The target is an acyl-CoA thioesterase from Arcobacteraceae, or possibly one domain of it. Its site consists of an exposed β-strand, the helix beside it and nearby loops.

Target sequence: MAKEKRDLPTKVKLTMLMTPSMANFSGVNVHGGEILKLLDQVAYACATQYCKTYVVTLSSDLVLFKNPIKVGSLVTFKAKINYTGTTSMEIGIKVISTDVKTKEKIHTNTCYFTMISVDENMKPKPVPKYIPITKKEKQRYKGALKRRKFRENLQNKS

The starting 64-residue minibinder: SKLEVPVSDGIRITFSLDDEDGWVEIEVSMSESATKSELEKMKKKFVKPLFKFFEFLEKERKKR

Backbone model:
Amino acid sequence: MAKEKRDLPTKVKLTMLMTPSMANFSGVNVHGGEILKLLDQVAYACATQYCKTYVVTLSSDLVLFKNPIKVGSLVTFKAKINYTGTTSMEIGIKVISTDVKTKEKIHTNTCYFTMISVDENMKPKPVPKYIPITKKEKQRYKGALKRRKFRENLQNKS
Amino acid sequence: SKLEVPVSDGIRITFSLDDEDGWVEIEVSMSESATKSELEKMKKKFVKPLFKFFEFLEKERKKR
Repeated sequence: MAKEKRDLPTKVKLTMLMTPSMANFSGVNVHGGEILKLLDQVAYACATQYCKTYVVTLSSDLVLFKNPIKVGSLVTFKAKINYTGTTSMEIGIKVISTDVKTKEKIHTNTCYFTMISVDENMKPKPVPKYIPITKKEKQRYKGALKRRKFRENLQNKS
Repeated sequence: SKLEVPVSDGIRITFSLDDEDGWVEIEVSMSESATKSELEKMKKKFVKPLFKFFEFLEKERKKR
């Protein structure tokens, strides 16, 4: 009973080798656009499994590429539902790069996407309310609320 | 509890439920020389098998 699984799935991870075709001009680092596309796809997968509808990306919060991701590394994108509004979901994605030769793992960044559930006419559709249960889920939920208020303040002050 | 989707001769997508923490895992397995064209095909074919796997997981959750 204490270990009973949540009714709706909230977590997805994608693991993928970074190939030479994904390189930027340096030839050794993965192009940022390739990473952004994969982030959007993982955010989509996480959101759509939760709400069971098509979803569209409303926004992504600032994505900082503090540590370059190298071609040839094995990259894992760990996505979780952090928060739901009426039709929206914030997806948090942790990105971990693994060197396949040394097995060293580096947390390269964490990103946040706001996804909107839509119907067949591209109109917003209500999503099930996400209720955080564990301490970490509650922390991520609170962080998502702060980011939402920050985004709202930026839009109002521009 | 796996679903394997061949995208091309060199690329396969595997969907699984990995542990008691409830992670849905998506693994893209590639040959040594997977091309950019094959990668784009993988990205375009992502959604339909994803929904199929989520339906499988929902049926498993209703068993008690």

The binder's third strand pairs with the target's strand from Lys11 to Thr15, while its two helices lie against the target's Glu34 to Gln49 helix. Each design is made from the best so far, called the working design, and compared with it. All structures and binding effects are computed rather than measured, and may be mistaken.

p.Val28Leu: predicted binding deteriorates versus the working design. The binder's Val28, on the pairing strand, makes backbone hydrogen bonds with the target's Thr15 and rests against its Met16. The leucine variant has no reliable pose, so its contacts are unknown. A compact, β-branched side chain may suit this strand better. Valine stays.

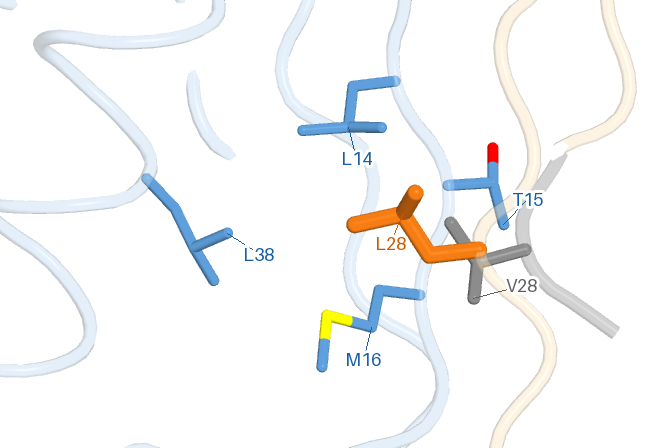
p.Val28Leu near the target's Leu14, Thr15, Met16 and Leu38, with the old side chain gray, the new one orange and target residues blue. The close-ups each come from a single predicted structure, whose polar contacts are dashed; the text counts only contacts that most of the models share.

What p.Asp18Lys, p.Asp21Lys and p.Glu40Gln together do to predicted binding is weaken it. In the working design, Asp18 has no stable target contact, Asp21 hydrogen-bonds through backbone to the target's Lys11, and Glu40 forms a salt bridge with its Lys37 while lying near its like-charged Glu34. The variant cannot be placed with confidence. Added positive charge may be unwelcome near the target's lysines, but no mutation is isolated, and all are dropped.

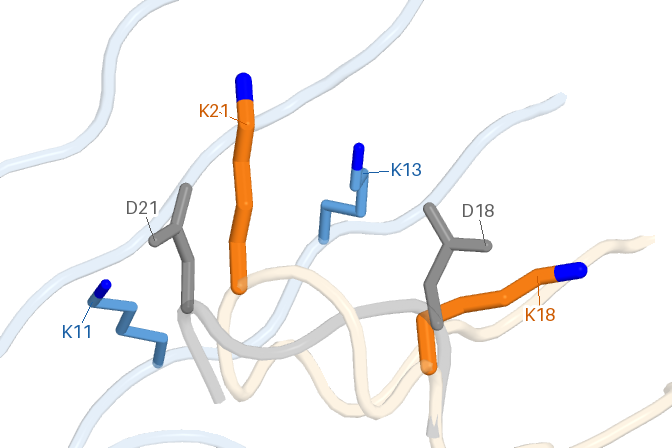
p.Asp21Lys and p.Asp18Lys with the target's Lys11 and Lys13.

p.Glu32Tyr seems to enhance predicted affinity. Glutamate in this binder loop makes no lasting contact, whereas tyrosine lies against the target's Leu17, Pro20 and Val71. A large, mostly nonpolar side chain probably covers this hydrophobic patch in a way a charged one cannot. Tyr32 joins the working design.

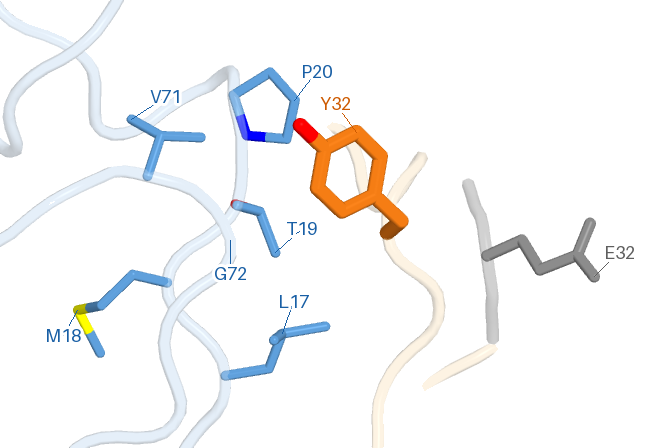
p.Glu32Tyr with the target's Leu17 to Pro20, Val71 and Gly72.

The short version for p.Ile26Met: likely much worse binding in the model. The binder's Ile26 sits mid-strand, pairing its backbone with the target's Lys13 and Thr15 and fitting its side chain against Val12 and Leu14. No dependable pose emerges with methionine, which is more flexible and may support the strand less well. Isoleucine is retained.

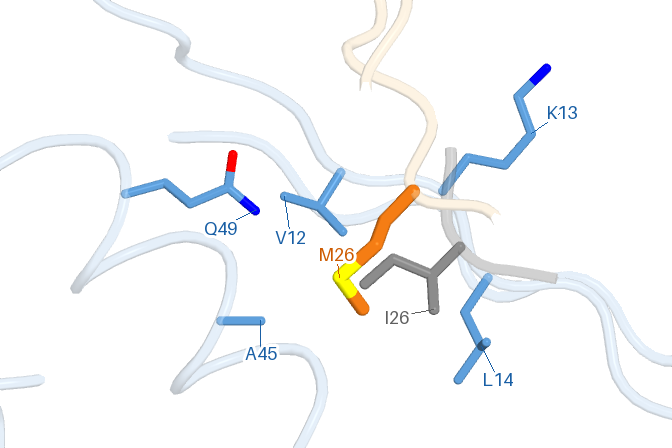
p.Ile26Met with the target's Val12, Lys13, Leu14, Ala45 and Gln49.

With p.Tyr32Val in place, predicted binding is weaker than for the working design. Tyrosine covers the target's Leu17, Pro20 and Val71, but valine only grazes Leu17, Thr19 and Pro20. Being hydrophobic is apparently not enough without the length to reach the patch. Tyr32 remains.

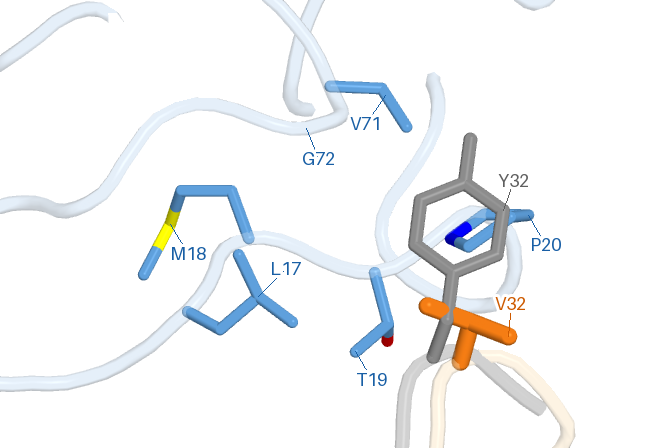
p.Tyr32Val with the target's Leu17 to Pro20, Val71 and Gly72.

The sequence containing p.Val47Ile is predicted to bind about as tightly as the working design. Both residues, in the loop between the binder's helices, lean on the target's Tyr44. The extra carbon finds no new partner, and the mutation is not kept.

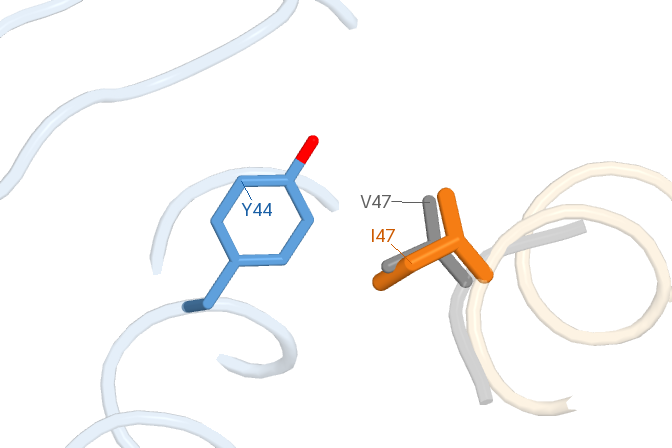
p.Val47Ile beside the target's Tyr44.

p.Val24Ala, p.Glu25Arg and p.Leu50Ile: predicted binding deteriorates sharply. Beforehand, the binder's Val24 pairs with the backbone of the target's Lys11 and Lys13 and touches Gln49, Glu25 forms a salt bridge with the target's Lys13, and Leu50 rests on its Ala45. The variant's pose is uncertain. Alanine is a weaker strand former and arginine could repel Lys13, but the effects cannot be separated. None is adopted.

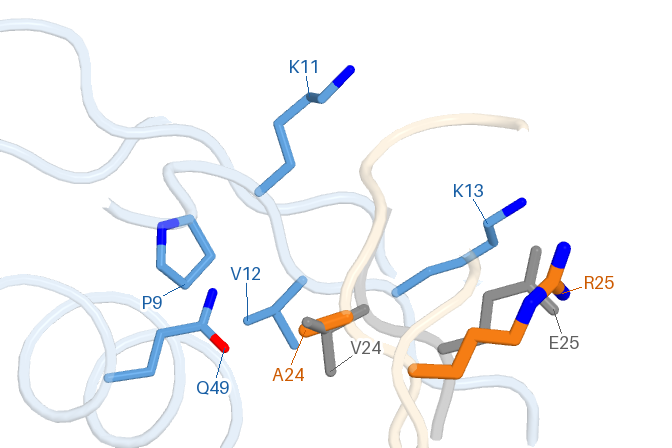
p.Val24Ala and p.Glu25Arg with the target's Pro9, Lys11, Val12, Lys13 and Gln49.

What p.Leu57Ile does to predicted binding is leave it about as is. Neither residue, in the binder's second helix, holds a contact with the target. Elsewhere the binder's Lys36 settles against the target's Ser21, with no evident benefit. Leucine stays.

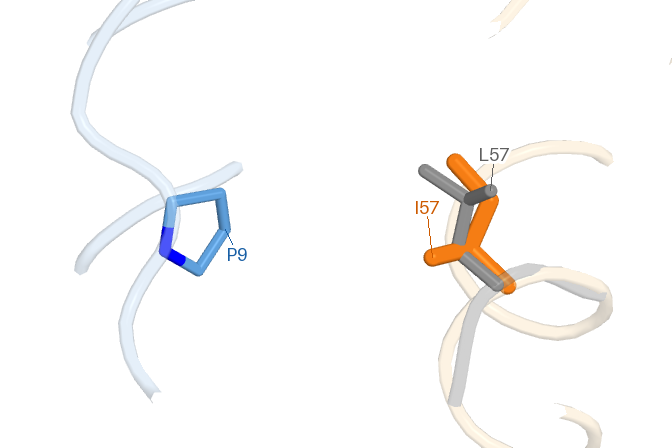
p.Leu57Ile near the target's Pro9.

p.Ile26Glu, p.Tyr32Trp and p.Val47Trp together seem to diminish predicted affinity greatly. The original residues all make nonpolar contacts with the target: Ile26 with Val12 and Leu14, Tyr32 with the Pro20 patch, and Val47 with Tyr44. The variant yields no trustworthy pose. Burying glutamate among hydrophobic side chains is a plausible cost, though either tryptophan could also contribute. The set is discarded.

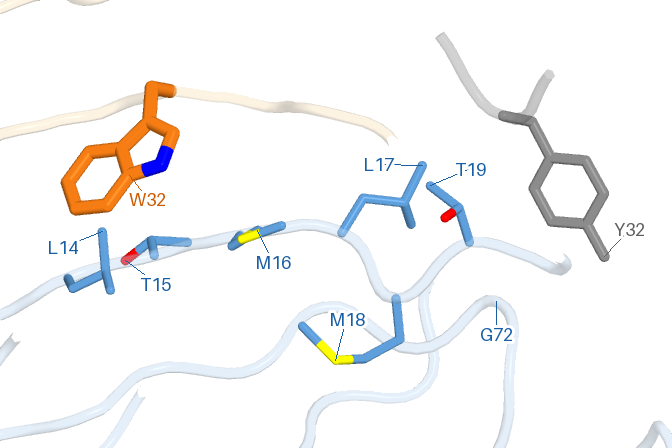
p.Tyr32Trp, with the variant laid onto the earlier design's pose, near the target's Leu14 to Thr19 and Gly72.

The short version for p.Lys43Tyr: likely better binding in the model. Lysine, in the binder's first helix, forms a salt bridge with the target's Glu34, lies along Lys37 and Gln41, and hydrogen-bonds through backbone to Gln41. Tyrosine hydrogen-bonds to Glu34 and adds Leu38 to the Lys37 and Gln41 contacts, while the binder's Phe46 gains the target's Leu14. The ring probably fills this space better and removes a positive charge beside Lys37. Tyr43 is carried forward.

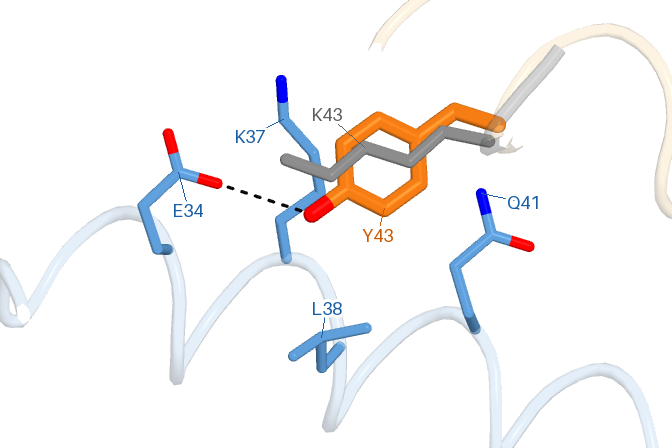
p.Lys43Tyr with the target's Glu34, Lys37, Leu38 and Gln41.

With p.Val24Thr, p.Lys36Arg and p.Leu39Ile in place, predicted binding is stronger than for the working design. Thr24 keeps valine's strand pairing and contact with the target's Val12, and now hydrogen-bonds to its Gln49. Where Lys36 only brushes the target's Ser21, Arg36 hydrogen-bonds to that residue's backbone and forms a salt bridge with Glu34. Ile39 touches the target's Met22 as leucine does, and the binder's Met30 gains the target's Leu17. The new polar bonds may explain the gain, but no single mutation can be credited. All three are kept.

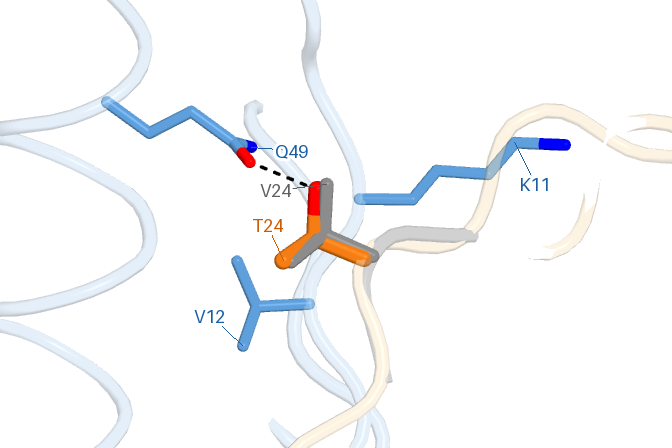
p.Val24Thr with the target's Lys11, Val12 and Gln49.

The sequence containing p.Tyr32Leu is predicted to bind with roughly unchanged tightness. In the current working design Tyr32 rests on the target's Pro20, and leucine rests on Leu17 instead. The binder's Leu50 also picks up the target's Tyr44. Leucine reaches farther than valine, which suggests that reach matters more here than an aromatic ring. Tyrosine stays.

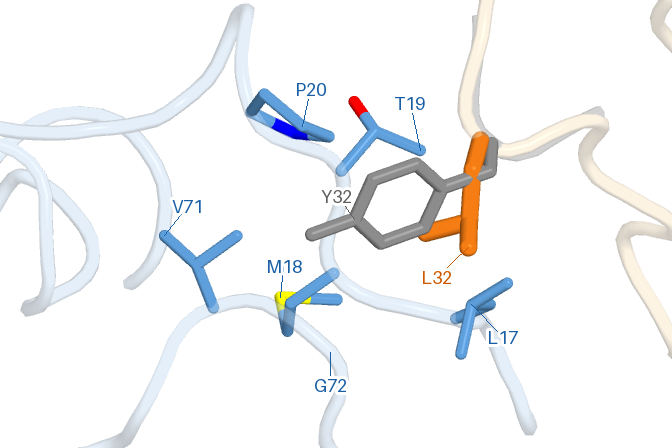
p.Tyr32Leu with the target's Leu17 to Pro20, Val71 and Gly72.

p.Ile26Met, now on the updated sequence: predicted binding deteriorates versus the working design. This time methionine keeps the strand pairing and the contacts with the target's Val12 and Leu14, and even reaches Ala45, although the binder's Met30 loses the target's Leu17. Touching more residues does not guarantee a better fit, and isoleucine's rigid, branched shape may be what counts. Ile26 remains.

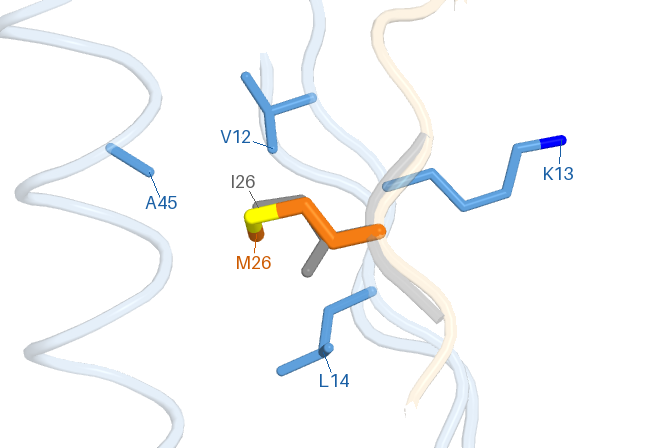
p.Ile26Met with the target's Val12, Lys13, Leu14 and Ala45.

What p.Val47Gly does to predicted binding is strengthen it. Glycine gives up valine's contact with the target's Tyr44, which the binder's Leu50 takes over. The binder's Phe54 gains the target's Ala45 and Thr24 nestles against Gln49, while Met30 loses Leu17, Phe51 loses Thr48, and Tyr43 loses its hydrogen bond to Glu34. These trades do not clearly explain the gain, though a more flexible loop may let the helices settle differently. Gly47 enters the working design.

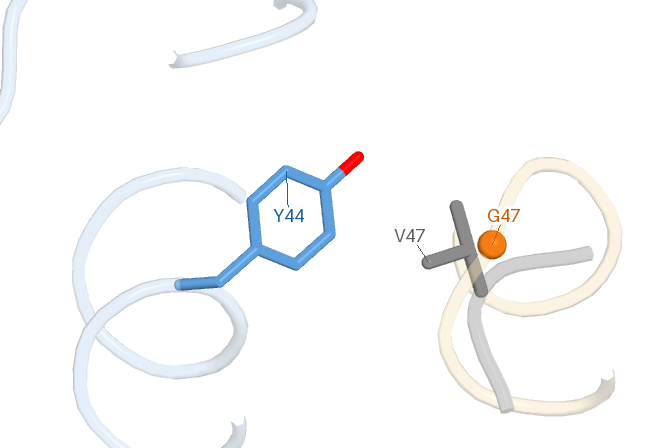
p.Val47Gly beside the target's Tyr44.

p.Phe51Leu seems to leave predicted affinity intact. Phenylalanine, in the binder's second helix, lies on the target's Thr53 and Tyr54, and leucine shifts to Lys52 and Thr53. The binder's Glu40 regains a salt bridge with the target's Lys37, while Thr24 loses touch with its Val12. The ring appears dispensable here, but with nothing gained, Phe51 stays.

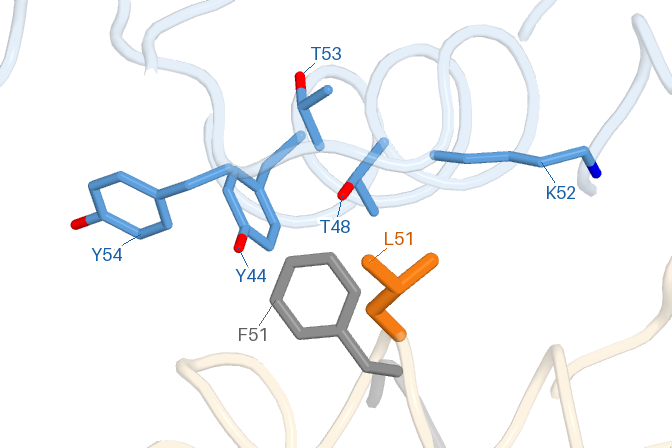
p.Phe51Leu with the target's Tyr44, Thr48, Lys52, Thr53 and Tyr54.

The short version for p.Glu60Asp: likely worse binding in the model. Neither residue has a stable target contact. The binder's Met30 regains the target's Leu17, and Tyr43 recovers its bond to Glu34 but loses Gln41. These shifts offer no clear explanation, and aspartate may simply suit the binder's second helix less well. Glu60 is retained.

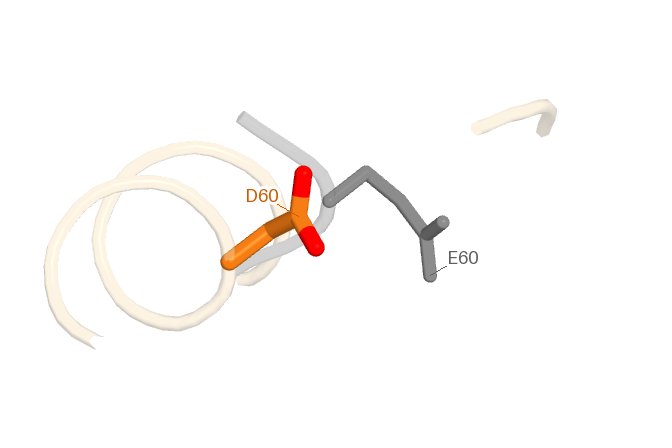
p.Glu60Asp, with no target residue close enough to be drawn.

The best design overall carries p.Val24Thr, p.Glu32Tyr, p.Lys36Arg, p.Leu39Ile, p.Lys43Tyr and p.Val47Gly. It is predicted to bind far better than the starting design, with a confidently modelled interface.

Final sequence: SKLEVPVSDGIRITFSLDDEDGWTEIEVSMSYSATRSEIEKMYKKFGKPLFKFFEFLEKERKKR

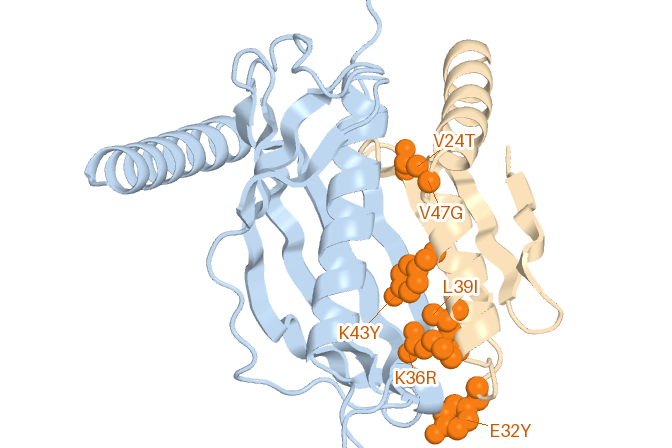
The whole final complex, with the target pale blue, the binder pale orange and the side chains that differ from the start as orange spheres.

The predictions favor a binder that pairs a strand with the target's Lys11 to Thr15, using β-branched residues at binder positions 24, 26 and 28. Isoleucine suits 26 and valine suits 28, while threonine at 24 can also hydrogen-bond to the target's Gln49. On the strand's other face, the binder's Trp23 lies among the target's lysines and Glu25 pairs with Lys13.

Around that strand, the models prefer tyrosine or leucine at binder position 32 for the patch around the target's Leu17 and Pro20, tyrosine at 43 against Lys37, Leu38 and Gln41, and glycine in the loop at 47. Arg36, which reaches the target's Ser21 and Glu34, belongs to a favorable set but is untested alone. The binder's Phe46, Leu50 and Phe54 cover the target's helix from Gln41 to Gln49, and position 51 accepts phenylalanine or leucine.

The predictions argue against methionine at binder position 26, leucine at 28, a short or acidic side chain at 32, and aspartate at 60. Less certainly, since these appear only in combinations, they also discourage a buried charge at 26 and positive charge near the target's Lys11 and Lys13.